# An antibody Fv against glutaredoxin, mutation by mutation

The target is a glutaredoxin from Thermodesulfobacteriota.

Target sequence: MLNRHTLPPERVADARKESLAGEEAWKLLAGAREILVAKGKTYQVFDPRTDSKEAILAQALGRTGNLRAPTLRIGDRLLVGFSDSLYSQLVE

Starting Fv: VH: EVQLVESGGGLVQPGGSLRLSCAASGFIFSKYNTHWVRQAPGKGLEWVASISSDLSSTSYADSVKGRFTISADTSKNTAYLQMNSLRAEDTAVYYCARSPNNRFDEDGRPLHYFDYWGQGTLVTVSS VL: DIQMTQSPSSLSASVGDRVTITCRASQSIDVFVAWYQQKPGKAPKLLIYSADELYSGVPSRFSGSRSGTDFTLTISSLQPEDFATYYCQQEIYYPLTFGQGTKVEIK

In silico complex, binder last:
């Protein structure tokens, strides 16, 4: 369960902004303590120190090879592809 | 390569005991929950027991509660099923299976699909 | 407990046929159904999870869908290696439960 006092999110990737791909996307992802990747009503939690780069990128990149939007930073966590409703349930 | 290898099956009389082992290799054991699923001859699949990847939670089918105990030793990457007070209806092939520990629904509830299975070990309970 | 009721219990089909197998949950489980293939003497193999997500390495002729508490596994063009027994499983509530299985036989 996420802490209710989570820091305000910082948007890192936006559909209207330049996309991150390849090693630049990995550089961002690898720096997080945890990476949460949403798909519909589910999410998957990765630790970049113990989960493979390939497994993380397979979920975190879209079909074009770009980091999925939106990507939000909350403290030392990254949330990739979260809808507003799913995000709200994690931070409540 | 991922492997789950069950052992410890055999012939046992009713009321007897067996301990099954599930030796894991080729993956990070602490990233997966471990499950036992059995299949009686000619029958379907029946979930038996589960242990969470951090060993903090166990669950059992009603048909085995109080008789079976699931455990794991992370230093050996091995899960166990201690089966006591065995009955004829426990006769089955026992599979060890894993589920990723990192998938959740929107309420944070863990999801369990078995992405790898061992080849099973036969337990026969007969006079 | 959630009962998973699978139909049909068996079917006969020819190579190239479209095959559909149905699984009904006794109560709402959202999309959280997995499908497995099992050949005689072998362990089950995962095909589909979360109703319609194809597991890595599984041929694209396999697909899944959901309508309410009804879940469907479809094989678009049956191949010789697809003759097996298929099981659904609900992923989320203990006790975890399987359907009774559907045996797909060659006609």
């Amino acid at each position: 369960m996420l802490n209710r006092h989570t820091l305000p999110p910082e948007r890192v990737a936006d559909a209207r902004k330049e996309s991150l791909a390849g090693e630049e996307a990995w550089k961002l992802l690898a720096g997080a303590r945890e990476i949460l990747v949403a798909k519909g009503k589910t999410y998957q939690v990765f630790d970049p120190r113990t989960d493979s780069k390939e497994a993380i990128l397979a979920q975190a990149l879209g079909r074009t090879g770009n980091l999925r939007a939106p990507t939000l930073r909350i403290g030392d966590r990254l949330l990739v592809g979260f809808s507003d409703s799913l995000y709200s349930q994690l931070v409540e | 390569e991922v492997q789950l290898v069950e052992s410890g099956g055999g012939l046992v009389q009713p009321g007897g005991s067996l301990r099954l082992s599930c030796a894991a290799s080729g993956f990070i054991f602490s990233k997966y929950n471990t499950h036992w699923v059995r299949q009686a001859p000619g029958k379907g699949l029946e979930w038996v027991a589960s242990i969470s990847s951090d060993l903090s939670s166990t669950s059992y089918a009603d048909s085995v509660k109080g008789r079976f105990t699931i455990s794991a030793d992370t230093s050996k990457n091995t899960a166990y099923l201690q089966m006591n007070s065995l009955r004829a209806e426990d006769t089955a092939v026992y599979y060890c299976a894993r589920s990723p520990n990192n998938r959740f629904d929107e309420d944070g509830r863990p999801l369990h699909y078995f992405d790898y299975w061992g080849q099973g070990t036969l337990v026969t309970v007969s006079s | 407990d959630i009962q998973m009721t699978q139909s049909p219990s068996s079917l006969s089909a020819s190579v190239g046929d479209r095959v559909t197998i149905t699984c009904r949950a006794s109560q709402s489980i959202d999309v959280f159904v997995a499908w497995y293939q099992q050949k005689p003497g072998k362990a089950p193999k995962l095909l589909i999870y979360s109703a319609d997500e194809l597991y890595s390495g599984v041929p694209s002729r396999f697909s899944g869908s959901r309508s309410g508490t009804d879940f469907t596994l479809t094989i678009s063009s049956l191949q010789p290696e697809d003759f097996a027994t298929y099981y659904c499983q609900q992923e989320i509530y203990y006790p975890l439960t399987f359907g009774q299985g559907t045996k797909v036989e060659i006609k």

Numbering runs sequentially along each chain, without an antibody numbering scheme. All structures and effects described here come from computation, and none from experiment.

The starting design lays its CDR-H3 loop along a target strand. Heavy-chain N102, F104 and E106 make backbone hydrogen bonds with target V45, Y43 and K41, respectively, while heavy-chain R103 and L111 rest on target Q44 and T42. Heavy-chain K31 reaches target T50 and D51. Light-chain F32 lies against target T42, and light-chain D30 and E53 form salt bridges with target K41 and K39. Each variant is compared with the incumbent, the best design so far.

## 1. Heavy-chain F104W

After F104W, predicted affinity for the target is lower. In CDR-H3, the phenylalanine pairs its backbone with target Y43 and sets its ring against Y43 and V45. Tryptophan yields no reliable pose, perhaps because its larger ring does not fit there.

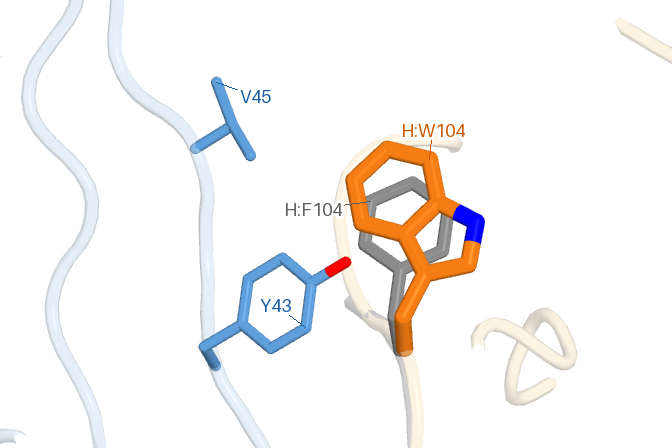
Heavy-chain F104W beside target Y43 and V45, with the old side chain gray, the new one orange and target residues blue. These views use one predicted model apiece and draw its polar contacts as dashes; a bond that most other predictions lack is treated as absent in the text.

## 2. Light-chain F32M

Applied to this binder, F32M is predicted to benefit binding. The CDR-L1 phenylalanine lies against target T42, whereas methionine only grazes it, and the salt bridge from light-chain D30 to target K41 disappears. These contacts do not explain the gain. The variant becomes the incumbent.

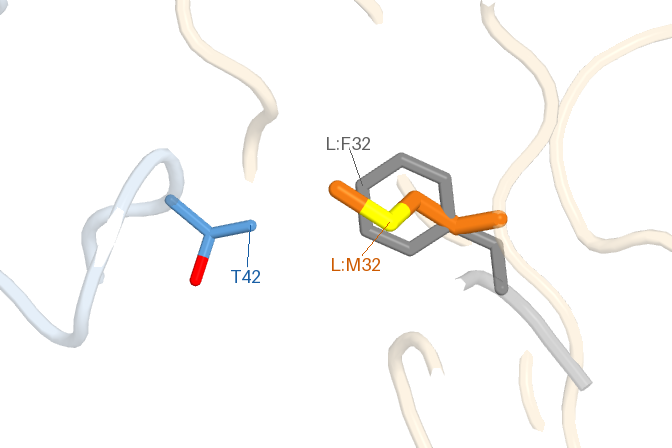
Light-chain F32M beside target T42.

## 3. Heavy-chain N102L

Should N102L be adopted, the target is expected to be held far more weakly. This CDR-H3 asparagine touches target Q44 and V45, and hydrogen-bonds to the V45 backbone through both its own backbone and its side chain. Leucine is similar in size but cannot make the side-chain bond, which may be why no dependable pose emerges.

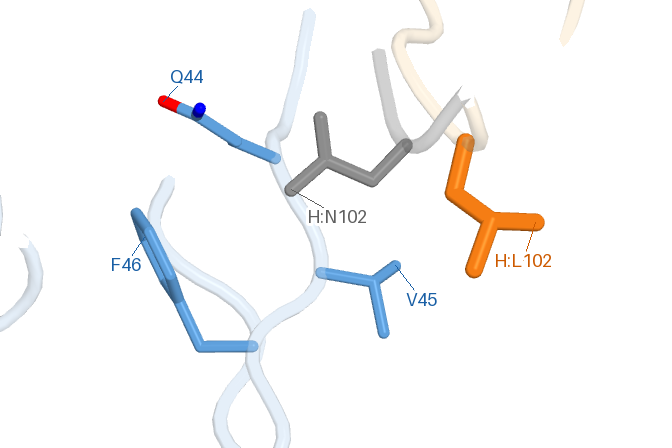
Heavy-chain N102L laid onto the earlier design's pose, with target Q44, V45 and F46.

## 4. Light-chain E53K

In silico, the E53K variant's affinity falls far below the incumbent's. The CDR-L2 glutamate sits against target K39. Reversing its charge puts lysine near lysine, and repulsion plausibly explains why the model no longer places the complex with confidence.

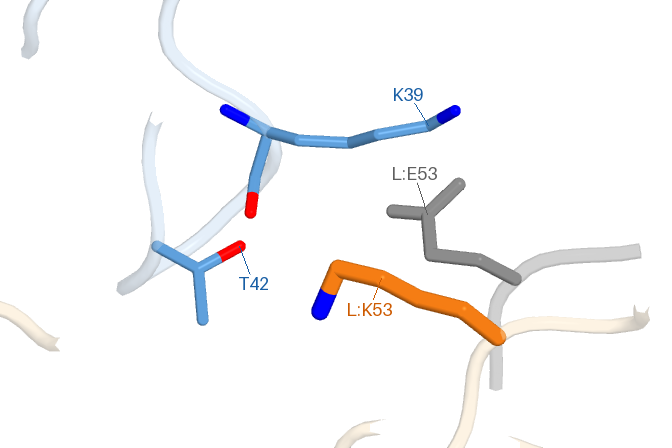
Light-chain E53K with target K39 and T42.

## 5. Light-chain M32K

After M32K, computed affinity is lower. Methionine brushes target T42, while lysine keeps no consistent contact. A positive charge may be unwelcome near a target surface that already carries K39 and K41.

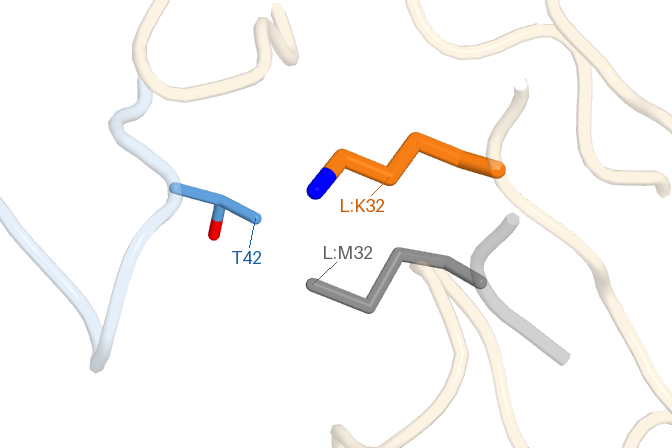
Light-chain M32K beside target T42.

## 6. Heavy-chain R103D

R103D is predicted to be highly detrimental to binding. In the incumbent, this CDR-H3 arginine lies along target Q44 and hydrogen-bonds to it. Aspartate gives no trustworthy pose. Being short and negatively charged, it may be unable to cover Q44 as a longer side chain can.

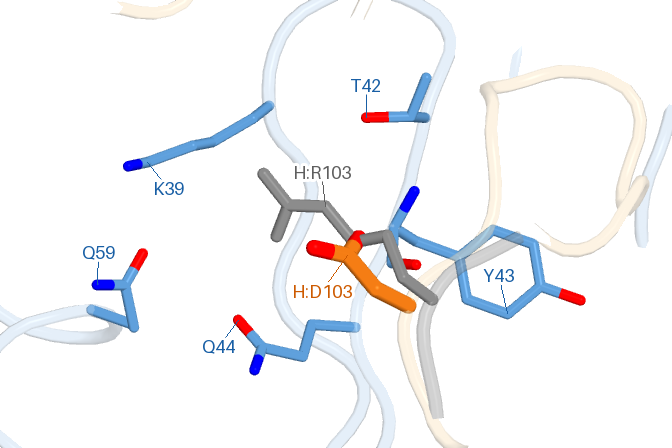
Heavy-chain R103D laid onto the earlier design's pose, with target K39, T42, Y43, Q44 and Q59.

## 7. Heavy-chain N102S

With N102S, the modelled hold on the target is weaker. Serine preserves the backbone pairing with target V45 but loses asparagine's side-chain hydrogen bond and its packing against Q44 and V45. Although polar, it seems too short to do the same job.

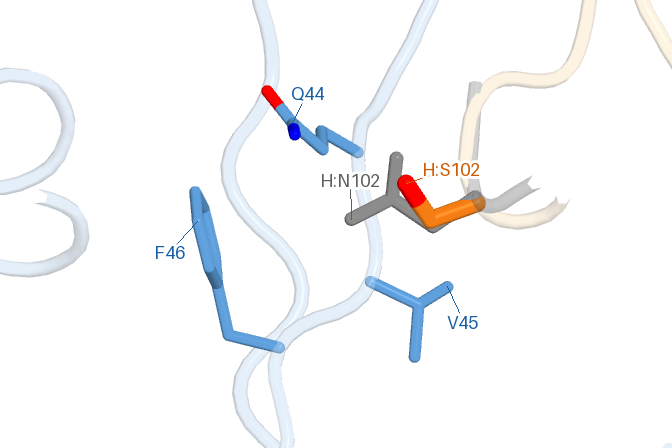
Heavy-chain N102S with target Q44, V45 and F46.

## 8. Heavy-chain K31R

In silico, the K31R variant's affinity declines sharply relative to the incumbent's. The CDR-H1 lysine touches and hydrogen-bonds to target T50 and forms a salt bridge with D51. Arginine keeps the bridge and leans on D51, but leaves T50.

Elsewhere, heavy-chain N102 loses its packing and R103 its hydrogen bond with target Q44. The bulkier group may shift the whole interface, so preserving charge appears insufficient.

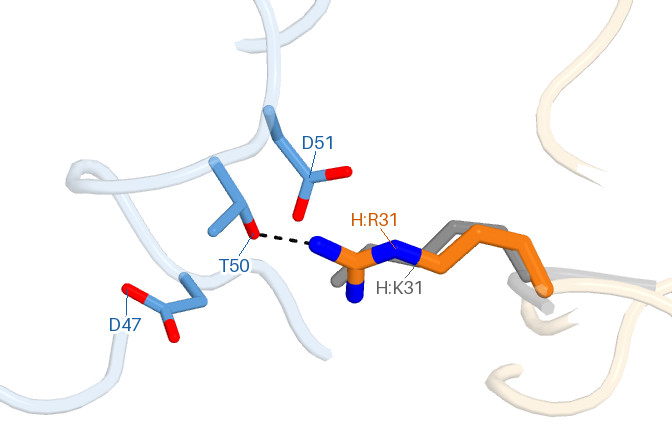
Heavy-chain K31R with target D47, T50 and D51.

## 9. Heavy-chain N102R

After N102R, predicted affinity is much lower. Arginine retains the backbone pairing and packing with target V45 and gains a salt bridge to target E34. However, it gives up the Q44 contact and the side-chain bond to V45, and the new bridge apparently cannot compensate.

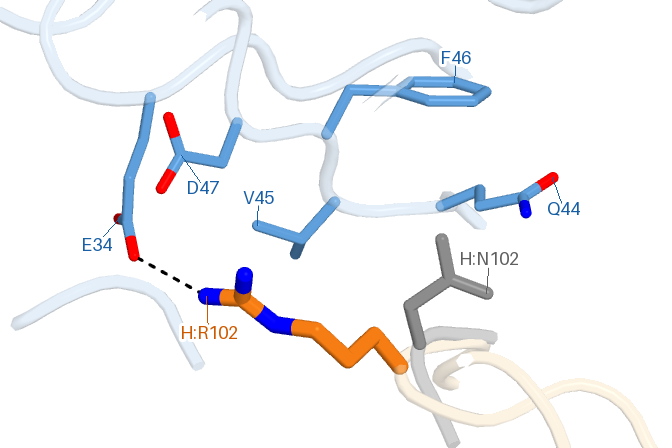
Heavy-chain N102R with target E34, Q44, V45, F46 and D47.

## 10. Heavy-chain N102W

Applied to the incumbent, N102W is predicted to harm binding severely. The complex has no credible pose. A large, rigid indole is probably a poor substitute for the compact amide that meets the backbone of target V45.

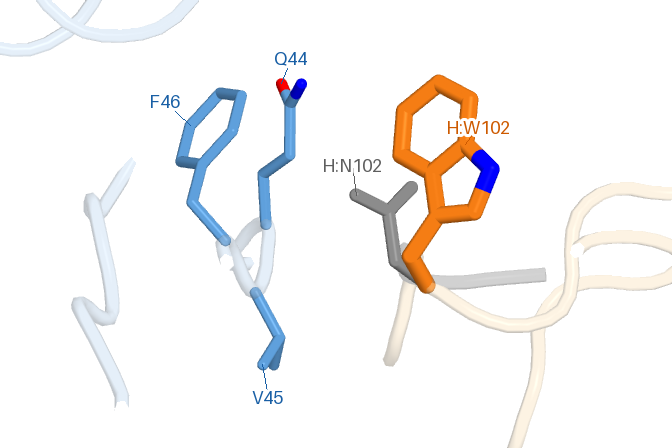
Heavy-chain N102W with target Q44, V45 and F46.

## 11. Heavy-chain L111P

Should L111P be adopted, a far weaker hold on the target is expected. Leucine, late in CDR-H3, rests against target T42. With proline the placement becomes uncertain: its shorter reach and constrained backbone could both remove that contact and distort the loop.

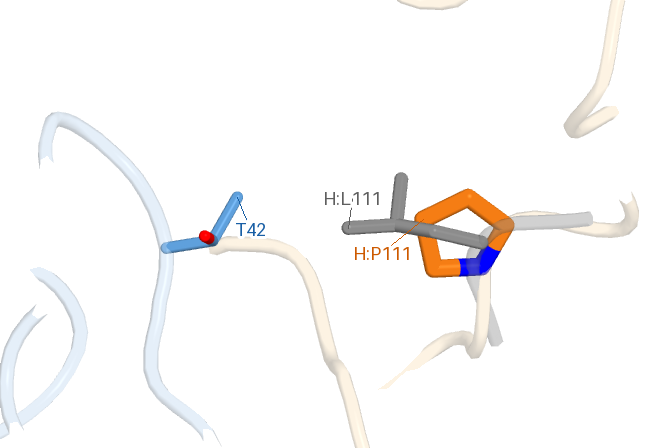
Heavy-chain L111P beside target T42.

## 12. Heavy-chain K31G

The K31G variant's computed affinity drops well below the incumbent's, and no convincing pose remains. Glycine has no side chain with which to reach target T50 or D51. Together with the arginine result, this suggests that lysine's charge and shape both matter.

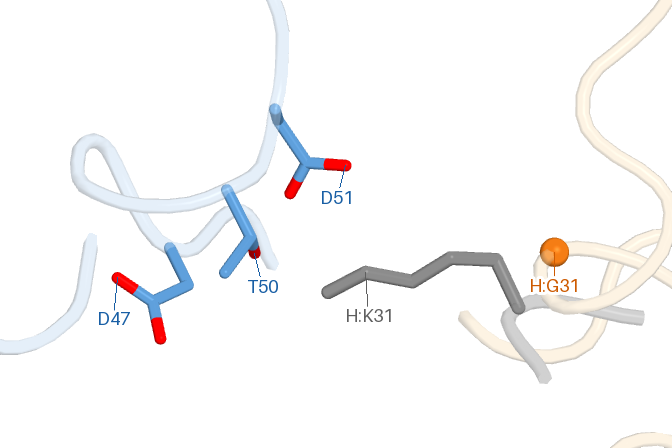
Heavy-chain K31G with target D47, T50 and D51.

## 13. Heavy-chain G108V

After G108V, modelled affinity is far lower. This CDR-H3 glycine only skims target Y43, yet valine leaves the pose unresolved. The loop may need a backbone conformation that glycine adopts easily, or there may be no room for a branched side chain.

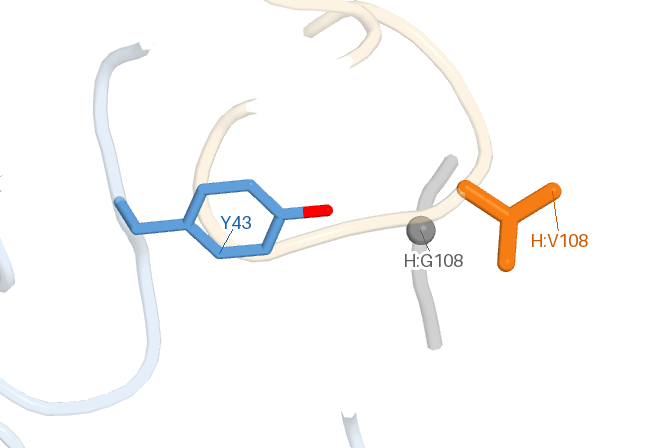
Heavy-chain G108V laid onto the earlier design's pose, beside target Y43.

## 14. Heavy-chain N102P

N102P is predicted to be very damaging to binding, and gives no reliable pose. Proline lacks both asparagine's side-chain amide and a backbone NH, so it probably disrupts the hydrogen bonding with target V45.

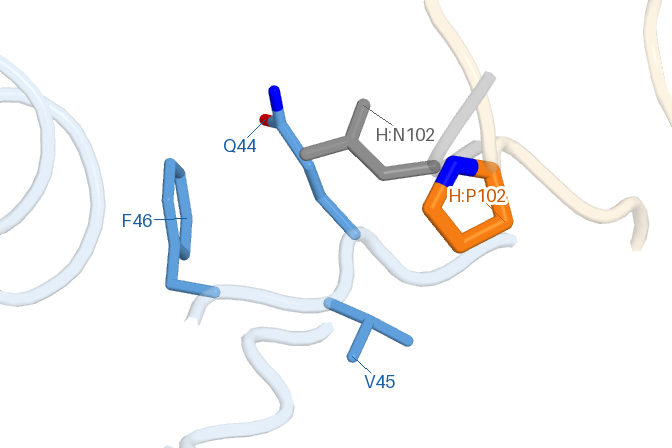
Heavy-chain N102P laid onto the earlier design's pose, with target Q44, V45 and F46.

## 15. Heavy-chain D107S

With D107S, the target is expected to be held more tightly. The CDR-H3 aspartate makes only glancing contact with target Q89, and serine makes no lasting contact at all. Removing a charge might help the loop settle, but the contacts offer no explanation. This variant is the new incumbent, retaining light-chain F32M.

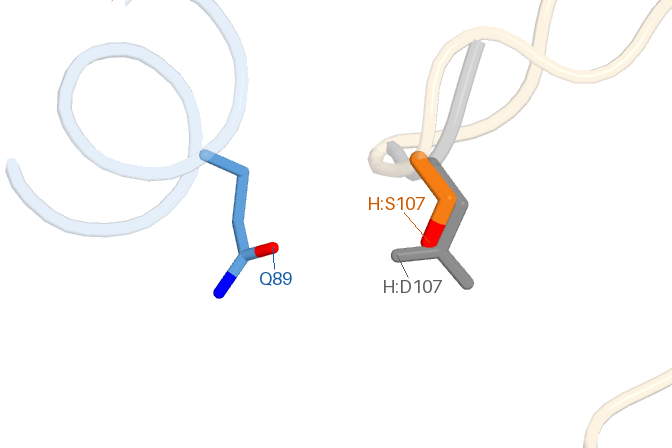
Heavy-chain D107S beside target Q89.

## 16. Heavy-chain R103L

In silico, the R103L variant's affinity is about on par with the incumbent's. Arginine here hydrogen-bonds to target T42 and Q44, whereas leucine keeps only the packing against Q44. Set beside the aspartate result, this suggests that covering Q44 matters more than hydrogen bonding or positive charge. The incumbent keeps R103.

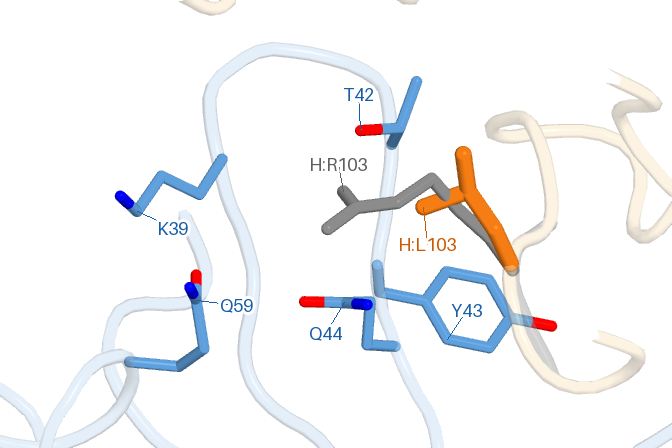
Heavy-chain R103L with target K39, T42, Y43, Q44 and Q59.

## 17. Heavy-chain E106I

After E106I, predicted affinity is higher. The CDR-H3 glutamate lies against target K41 and Q89. Isoleucine keeps the backbone hydrogen bond to K41 but nestles against L86, Q89 and L90 on a target helix. Those leucines offer a hydrophobic patch, which likely suits a nonpolar side chain better than a carboxylate. The mutation is carried forward.

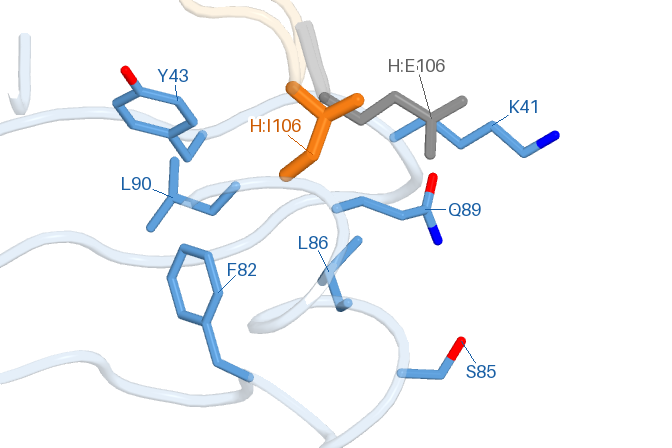
Heavy-chain E106I with target K41, Y43, F82, S85, L86, Q89 and L90.

## The final design

The best design combines light-chain F32M with heavy-chain D107S and E106I. Its interface is modelled with confidence, and its predicted binding is far better than that of the starting design.

Final Fv: VH: EVQLVESGGGLVQPGGSLRLSCAASGFIFSKYNTHWVRQAPGKGLEWVASISSDLSSTSYADSVKGRFTISADTSKNTAYLQMNSLRAEDTAVYYCARSPNNRFDISGRPLHYFDYWGQGTLVTVSS VL: DIQMTQSPSSLSASVGDRVTITCRASQSIDVMVAWYQQKPGKAPKLLIYSADELYSGVPSRFSGSRSGTDFTLTISSLQPEDFATYYCQQEIYYPLTFGQGTKVEIK

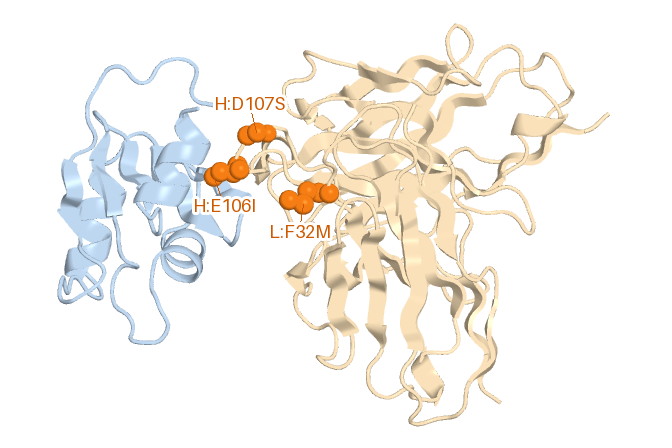
The final complex, with the target pale blue, the binder pale orange and side chains that differ from the start as orange spheres.

## What this target wants

The predictions favor a CDR-H3 whose backbone pairs with target K41, Y43 and V45. Along it, they favor heavy-chain asparagine at 102 to meet the V45 backbone, arginine or leucine at 103 to cover Q44, and phenylalanine at 104 against Y43 and V45. Heavy-chain 106 does better as a hydrophobic isoleucine facing target L86 and L90, with serine at 107, glycine at 108 and leucine at 111 against target T42.

Around that loop, the predictions favor heavy-chain K31 for target T50 and D51, light-chain E53 beside target K39, and uncharged methionine at light-chain 32. In the final model, light-chain framework Y49 also hydrogen-bonds to target K39.

They disfavor lysine at light-chain 32 or 53, aspartate at heavy-chain 103, extra bulk at heavy-chain 104 or 108, proline at heavy-chain 111, and every replacement tried for heavy-chain K31 or N102.